# Substitutions in a minibinder against an Emticicia HTH LytTR-type domain-containing protein

The target is an HTH LytTR-type domain-containing protein from Emticicia.

Target sequence: MKQPKIIQKIPREKKIILMESDNNYTIIHLSDGKKLLSGYNLKFYEDRTDNQSFMRLNRSEMINKTFVKLINLDEFSLTLNNGRRVHISRRRMKAFQAWI

Starting minibinder sequence: QNEEEEERPVSLSKAQFRRLVRQLWPEYYQPGVVVRPKRVYRQGDSYFIEVLVERGGRTEEALAELPASEFLRIVSQ

Predicted structure:
Amino acid sequence: MKQPKIIQKIPREKKIILMESDNNYTIIHLSDGKKLLSGYNLKFYEDRTDNQSFMRLNRSEMINKTFVKLINLDEFSLTLNNGRRVHISRRRMKAFQAWI
Amino acid sequence: QNEEEEERPVSLSKAQFRRLVRQLWPEYYQPGVVVRPKRVYRQGDSYFIEVLVERGGRTEEALAELPASEFLRIVSQ
Repeated sequence: MKQPKIIQKIPREKKIILMESDNNYTIIHLSDGKKLLSGYNLKFYEDRTDNQSFMRLNRSEMINKTFVKLINLDEFSLTLNNGRRVHISRRRMKAFQAWI
Repeated sequence: QNEEEEERPVSLSKAQFRRLVRQLWPEYYQPGVVVRPKRVYRQGDSYFIEVLVERGGRTEEALAELPASEFLRIVSQ
């Protein structure tokens, strides 16, 4: 499947840290701290991104495995390289552990 | 490599552009912030809105992608 156009426009040296849902829009967070905005919802990206690298952890956040810095098991969360803490929903925990 | 991905420039009125900015970047709709178009174009079934955001003597760039139906809904209001 062809990558979404906005992803194709990302410079080669920048990577996606996570994608988050915002009122049915998607915010794409890049490794340089910049953000891209999309009027396609998070499910659109979930269906069109590599599921070995990206996993949706809750209703609003899909993260890139490469950018997981710390797993906070006692808090059912993880911390990304940009300092953002992401909750791992209860129903997704088994899949997360198999994926990570 | 090939140009199925042609970028077709889109011309907008000032009112149409303001509607896009208010929808896409409501956080920039405030005193002291000026948002200017850099370029707006259609590629495939999507519209891309590139803007320059001027605040406190600094300029930053922002980019949004919209499905054509959402773009047209916004600019037609």

All structures and binding effects described here come from prediction rather than measurement.

## E4D, Y41R and F48Y

In the starting binder, the first incumbent, loop residue E4 forms a salt bridge with target K2. On the binder's strands, Y41 packs against and hydrogen-bonds to target K9, while F48 rests on target K5, I6 and K9. Following E4D, Y41R and F48Y, the binder is predicted to bind more weakly.

D4 and R41 make no steady contacts, and Y48 loses target K5. Placing a positive arginine near a lysine may be unfavorable, although no substitution is tested alone.

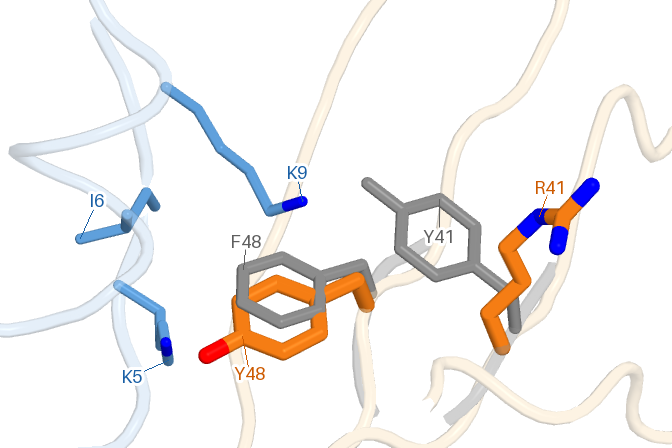
F48Y and Y41R with target K5, I6 and K9, showing old side chains in gray, new ones in orange and target residues in blue. In every panel, a dashed line is a polar contact in that particular model; a bond that most other predictions lack is treated as absent in the text.

## E5R and L63Q

Binder loop residue E5 forms salt bridges with target K2 and K5. L63, on the third strand, packs against target I6 and L36 and shares a backbone hydrogen bond with target L37. Calculations indicate that E5R with L63Q strongly disfavors complex formation.

R5 has no steady partner, Q63 keeps only the backbone bond, and binder Y41 releases target K9. Charge reversal and lost hydrophobic packing could each contribute.

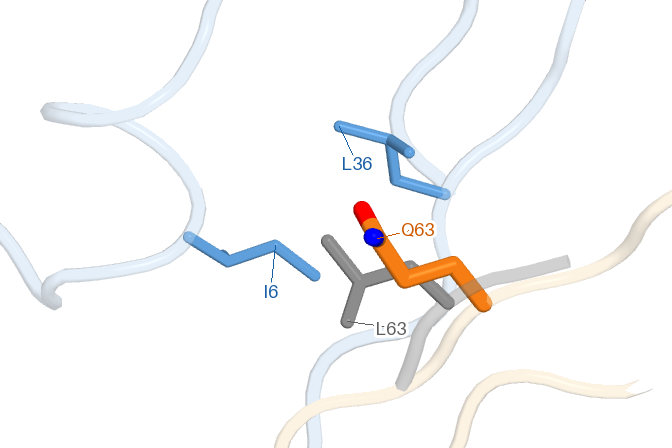
L63Q with target I6 and L36.

## L66F

Binder L66, also on the third strand, packs against target Y25. L66F makes the design a far worse binder in the prediction.

No reliable complex emerges, so the new contacts are unknown. A rigid aromatic ring may not fit the space that leucine occupies.

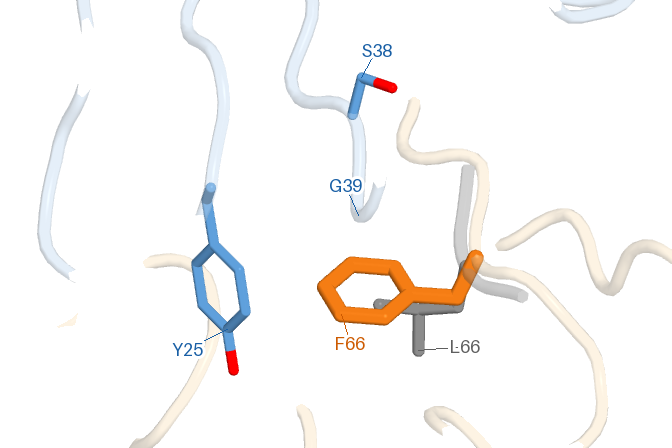
L66F with target Y25, S38 and G39.

## L66A

L66A shortens the same Y25-contacting binder side chain to a methyl group. Next to the incumbent, this variant is expected to bind far worse.

Its placement is again uncertain. Since both larger and smaller residues fare poorly, leucine's particular shape probably matters, whether against the target or within the binder's fold.

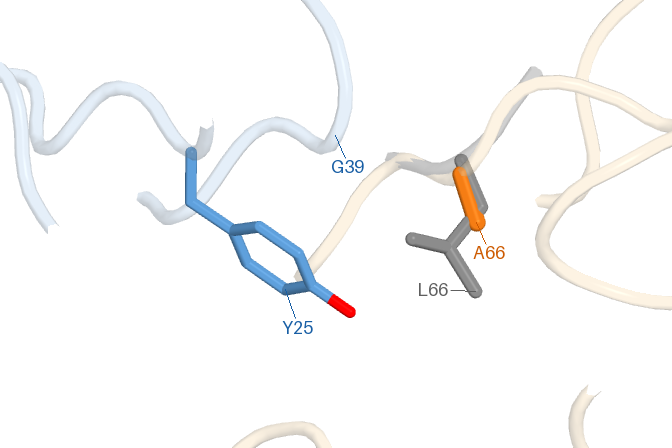
L66A with target Y25 and G39.

## L24M and E65W

L24, in the binder's first helix, touches target Y25 and L37. Third-strand E65 packs against target I6 and Y40, hydrogen-bonds to target Y45, and pairs its backbone with target L37 and G39. Together, L24M and E65W amount to a large predicted impairment.

M24 keeps leucine's partners. W65 adds packing against target P4, K5, F44 and Y45 but loses the Y45 hydrogen bond. Binder L66 and E70 stop packing on target Y25, and the E4 salt bridge disappears. The bulky indole may gain local contacts by displacing the interface elsewhere.

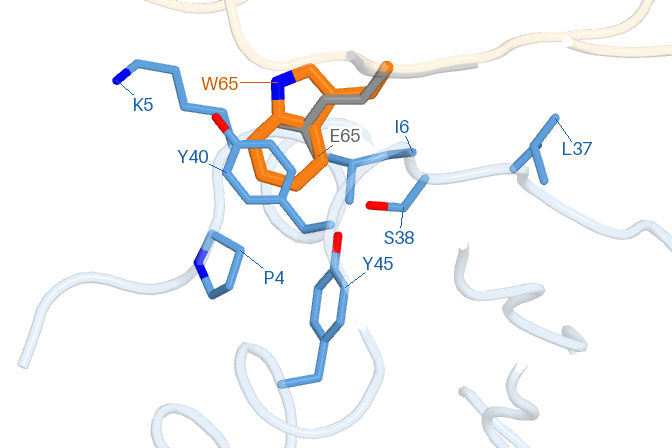
E65W with target P4, K5, I6, L37, S38, Y40 and Y45.

## Q43N, F48M and L66M

Q43, on the binder's first strand, packs against target K5 and hydrogen-bonds to target K9. Binder F48 covers target K5, I6 and K9, and L66 meets target Y25. With Q43N, F48M and L66M, the modelled binder greatly underperforms the incumbent.

The prediction settles on no clear arrangement. A shorter amide and two flexible methionines may fit less precisely, but their effects cannot be separated.

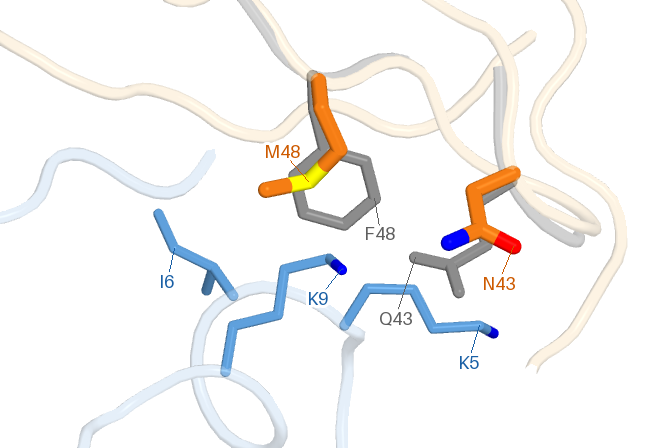
F48M and Q43N with target K5, I6 and K9.

## E4Q, F48A and A64L

This variant alters binder E4, which pairs with target K2; F48, which covers target K5, I6 and K9; and third-strand A64, which touches target L37. After these substitutions, predicted binding is much weaker.

No dependable binding geometry results. Removing the ring at 48 could leave a gap, while leucine at 64 could crowd the paired strands.

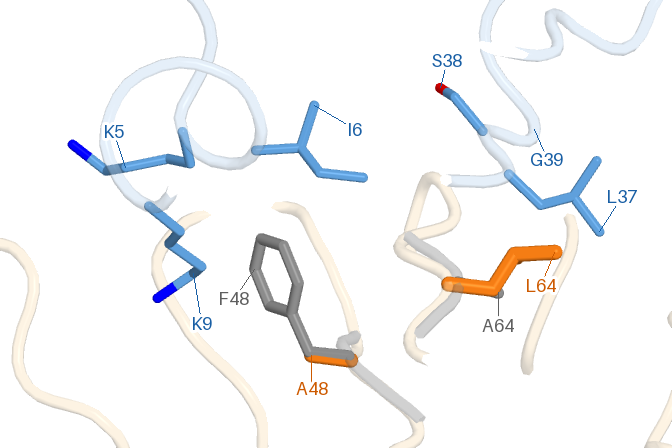
F48A and A64L, laid onto the incumbent's pose, with target K5, I6, K9, L37, S38 and G39.

## E7Q

Binder loop residue E7 forms a salt bridge with target K9. Calculations indicate that E7Q disfavors complex formation.

Q7 only grazes K9, and binder E4 loses its bridge to target K2. Because glutamine preserves size while removing charge, this single substitution suggests that the acid itself is useful.

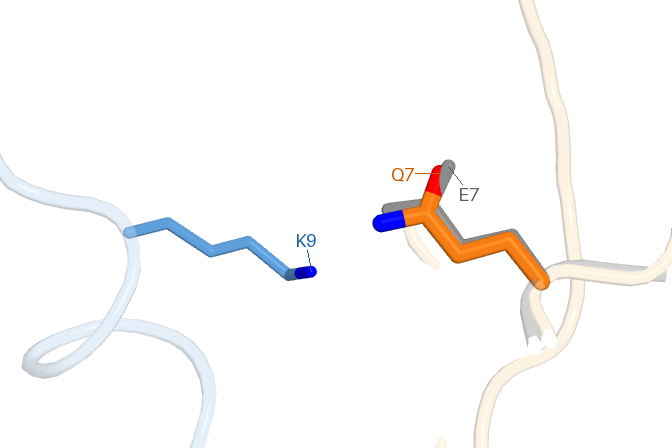
E7Q with target K9.

## K14E, Q43E and E50D

Binder K14, in the first helix, and E50, on the second strand, have no steady target contacts, whereas Q43 touches target K5 and hydrogen-bonds to target K9. K14E, Q43E and E50D together yield a better predicted binder, which becomes the incumbent.

E43 retains the K5 packing and forms a salt bridge with K9. E14 and D50 stay clear of the target, and the bridge from binder E4 to target K2 lapses. The new ion pair or the more negative overall charge may suit this lysine-rich segment, but no substitution can be credited individually.

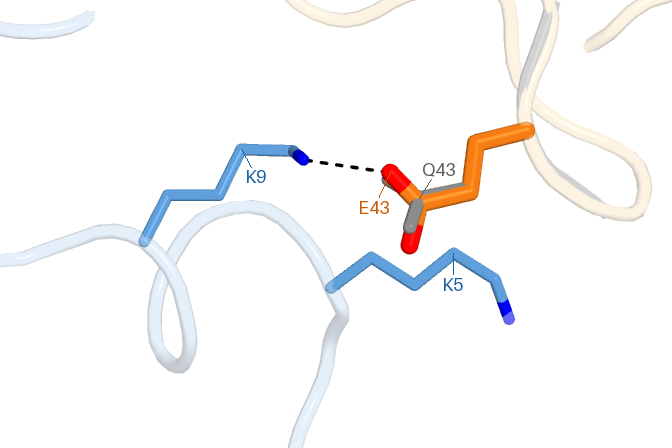
Q43E with target K5 and K9.

## A64M

Binder A64 rests against target L37, between two residues whose backbones bond to the target. Compared with the incumbent, the A64M variant is predicted to bind far worse.

The complex cannot be placed with confidence. Close strand pairing may leave too little room for a long side chain.

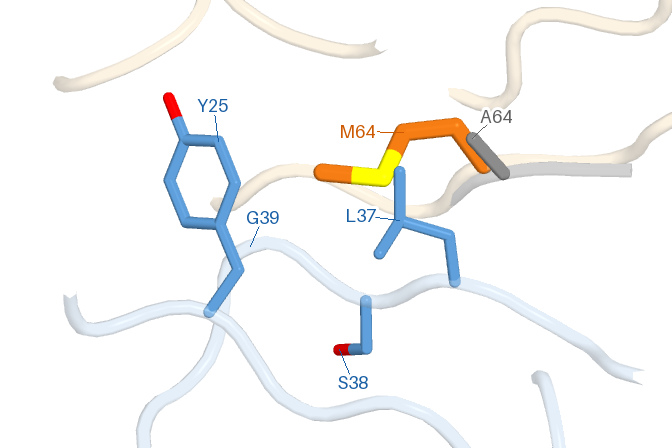
A64M with target Y25, L37, S38 and G39.

## A64W

A64W replaces the binder's methyl contact with target L37 by an indole. The computed effect is a large impairment.

W64 still touches L37, and binder E65 gains a hydrogen bond to target S38. However, binder L63 loses target L36 and binder L66 loses target Y25. Bulk at 64 appears to disturb neighboring packing, consistent with the leucine and methionine variants.

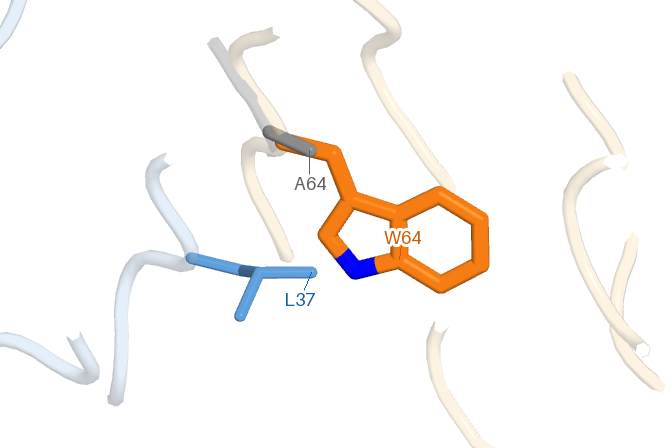
A64W with target L37.

## E5N, E65Q and L66V

In the incumbent, E5 pairs with target K5, E65 bonds to target L37, G39 and Y45 while packing on I6 and Y40, and L66 touches target Y25. With E5N, E65Q and L66V, the binder falls far short of the incumbent in the prediction.

No trustworthy pose is obtained. Losing two acids may matter, although the earlier single substitutions at 66 make valine another plausible cause.

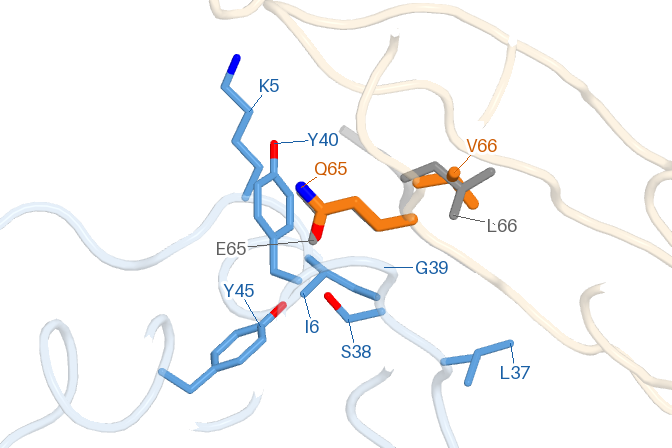
E65Q and L66V with target K5, I6, L37, S38, G39, Y40 and Y45.

## Q23H, F48L and L63F

Q23, in the binder's first helix, hydrogen-bonds to target Y25. Binder F48 covers target K5, I6 and K9, while L63 now packs only on target L36 and keeps its backbone bond to L37. Following Q23H, F48L and L63F, the binder is expected to bind more weakly.

H23 keeps the hydrogen bond and adds packing on Y25. L48 retains only K5, while F63 picks up I6 and K9. Binder E65 exchanges target Y40 and Y45 for P4 and K5. A ring at 63 may be an imperfect replacement for one at 48, though the substitutions are not separated.

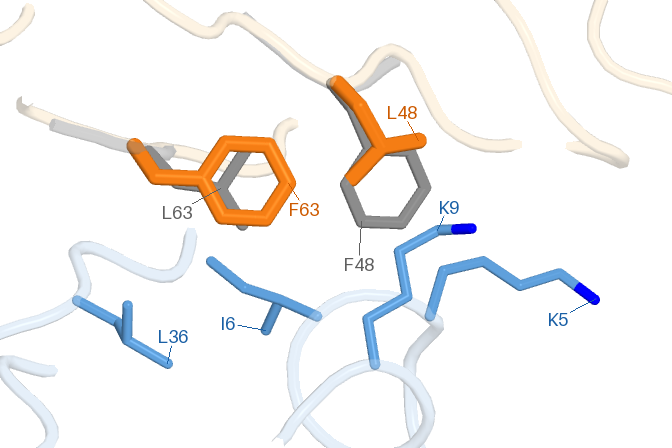
L63F and F48L with target K5, I6, K9 and L36.

## S76N

S76, in the binder's second helix, makes no steady target contact. Calculations indicate that S76N favors complex formation, and it is carried forward in the new incumbent.

N76 makes no steady contact either, so the interface offers no explanation for the gain.

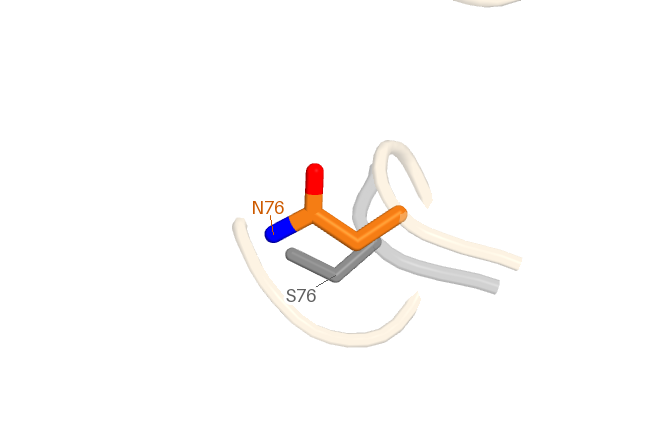
S76N, with no target residue close enough to be drawn.

## Q1N, E4N and E43Q

The incumbent's loop residues Q1 and E4 have no steady target partners, while E43 packs on target K5 and forms a salt bridge with target K9. Q1N, E4N and E43Q make it a far worse predicted binder.

N1 and N4 remain unengaged, and Q43 keeps the packing but reverts to a hydrogen bond with K9. Removing two negative charges may reduce attraction to the target's lysines, yet the small contact change hardly explains so large a decline.

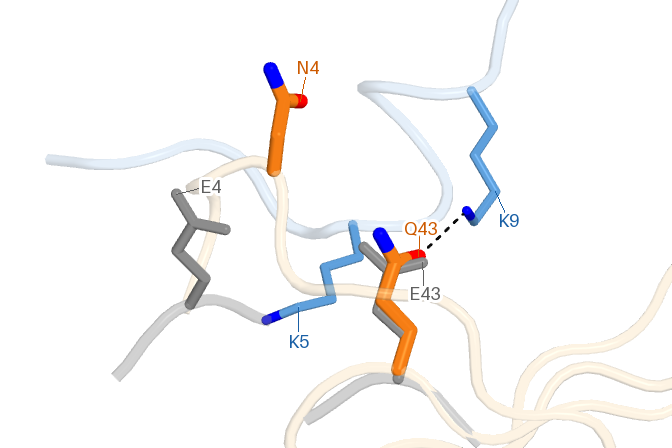
E43Q and E4N with target K5 and K9.

## Q1N and E43I

Here the binder's unengaged Q1 changes together with E43, the partner of target K5 and K9. Next to the incumbent, the variant with Q1N and E43I is predicted to bind better, and both substitutions are kept.

N1 has no steady contact, and I43 packs on K5 without the K9 bridge. Binder Q23, W25 and L63 gain packing on target Y25, L37 and I6, respectively, while binder S46 and E65 lose hydrogen bonds to target Y40 and Y45. Isoleucine favors strands and may suit lysine's aliphatic stem, though its effect is not isolated. A charge at 43 is evidently dispensable in the model.

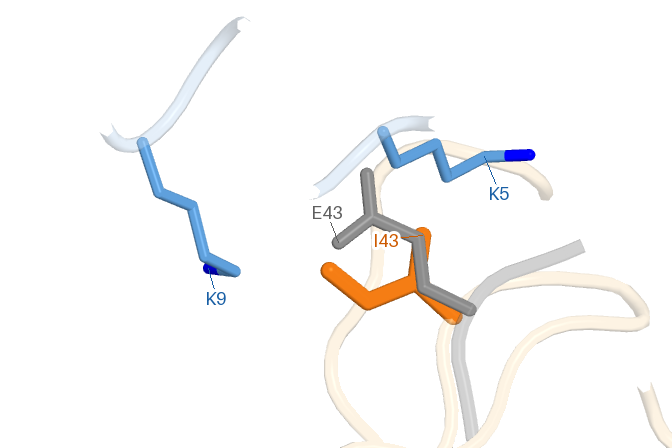
E43I with target K5 and K9.

## What the predictions favor against this target

The best design carries Q1N, K14E, Q43I, E50D and S76N. It has a confidently modelled interface and is predicted to bind far better than the starting binder, although only I43 among these residues steadily touches the target.

Final sequence: NNEEEEERPVSLSEAQFRRLVRQLWPEYYQPGVVVRPKRVYRIGDSYFIDVLVERGGRTEEALAELPASEFLRIVNQ

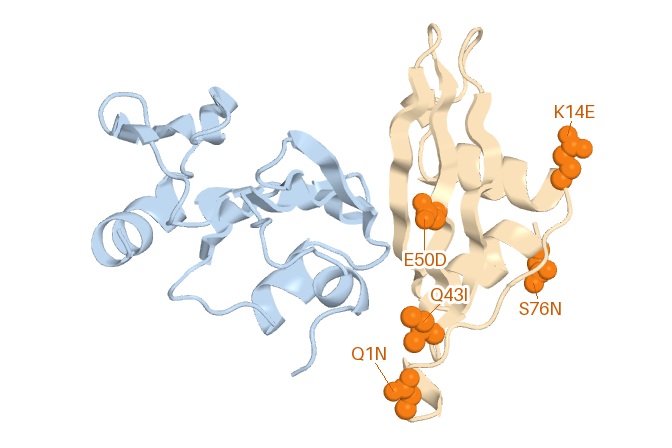
The final complex, with the target in pale blue, the binder in pale orange and side chains that differ from the start as orange spheres.

The predictions favor a binder strand whose backbone, at positions 63 and 65, pairs with target L37 and G39. Along that strand, the clearest preferences are a small alanine at 64 and leucine at 66. L63 packs on target I6 and L36, and E65 and P67 meet target Y40, though L63 and E65 are changed only in combinations and P67 never. Binder Q23, L24 and E70 join L66 around target Y25, supplying both packing and hydrogen bonds.

Against target K5, I6 and K9, the favored designs combine an acid at binder position 7 with aromatic Y41 and F48, and isoleucine or glutamate at 43. The predictions argue against enlarging binder A64, replacing L66 or neutralizing E7. Less certainly, they disfavor tryptophan at 65, a smaller residue at 48 and positive charges facing the target's lysines. Additional contacts at one position do not ensure better predicted binding when packing is lost elsewhere.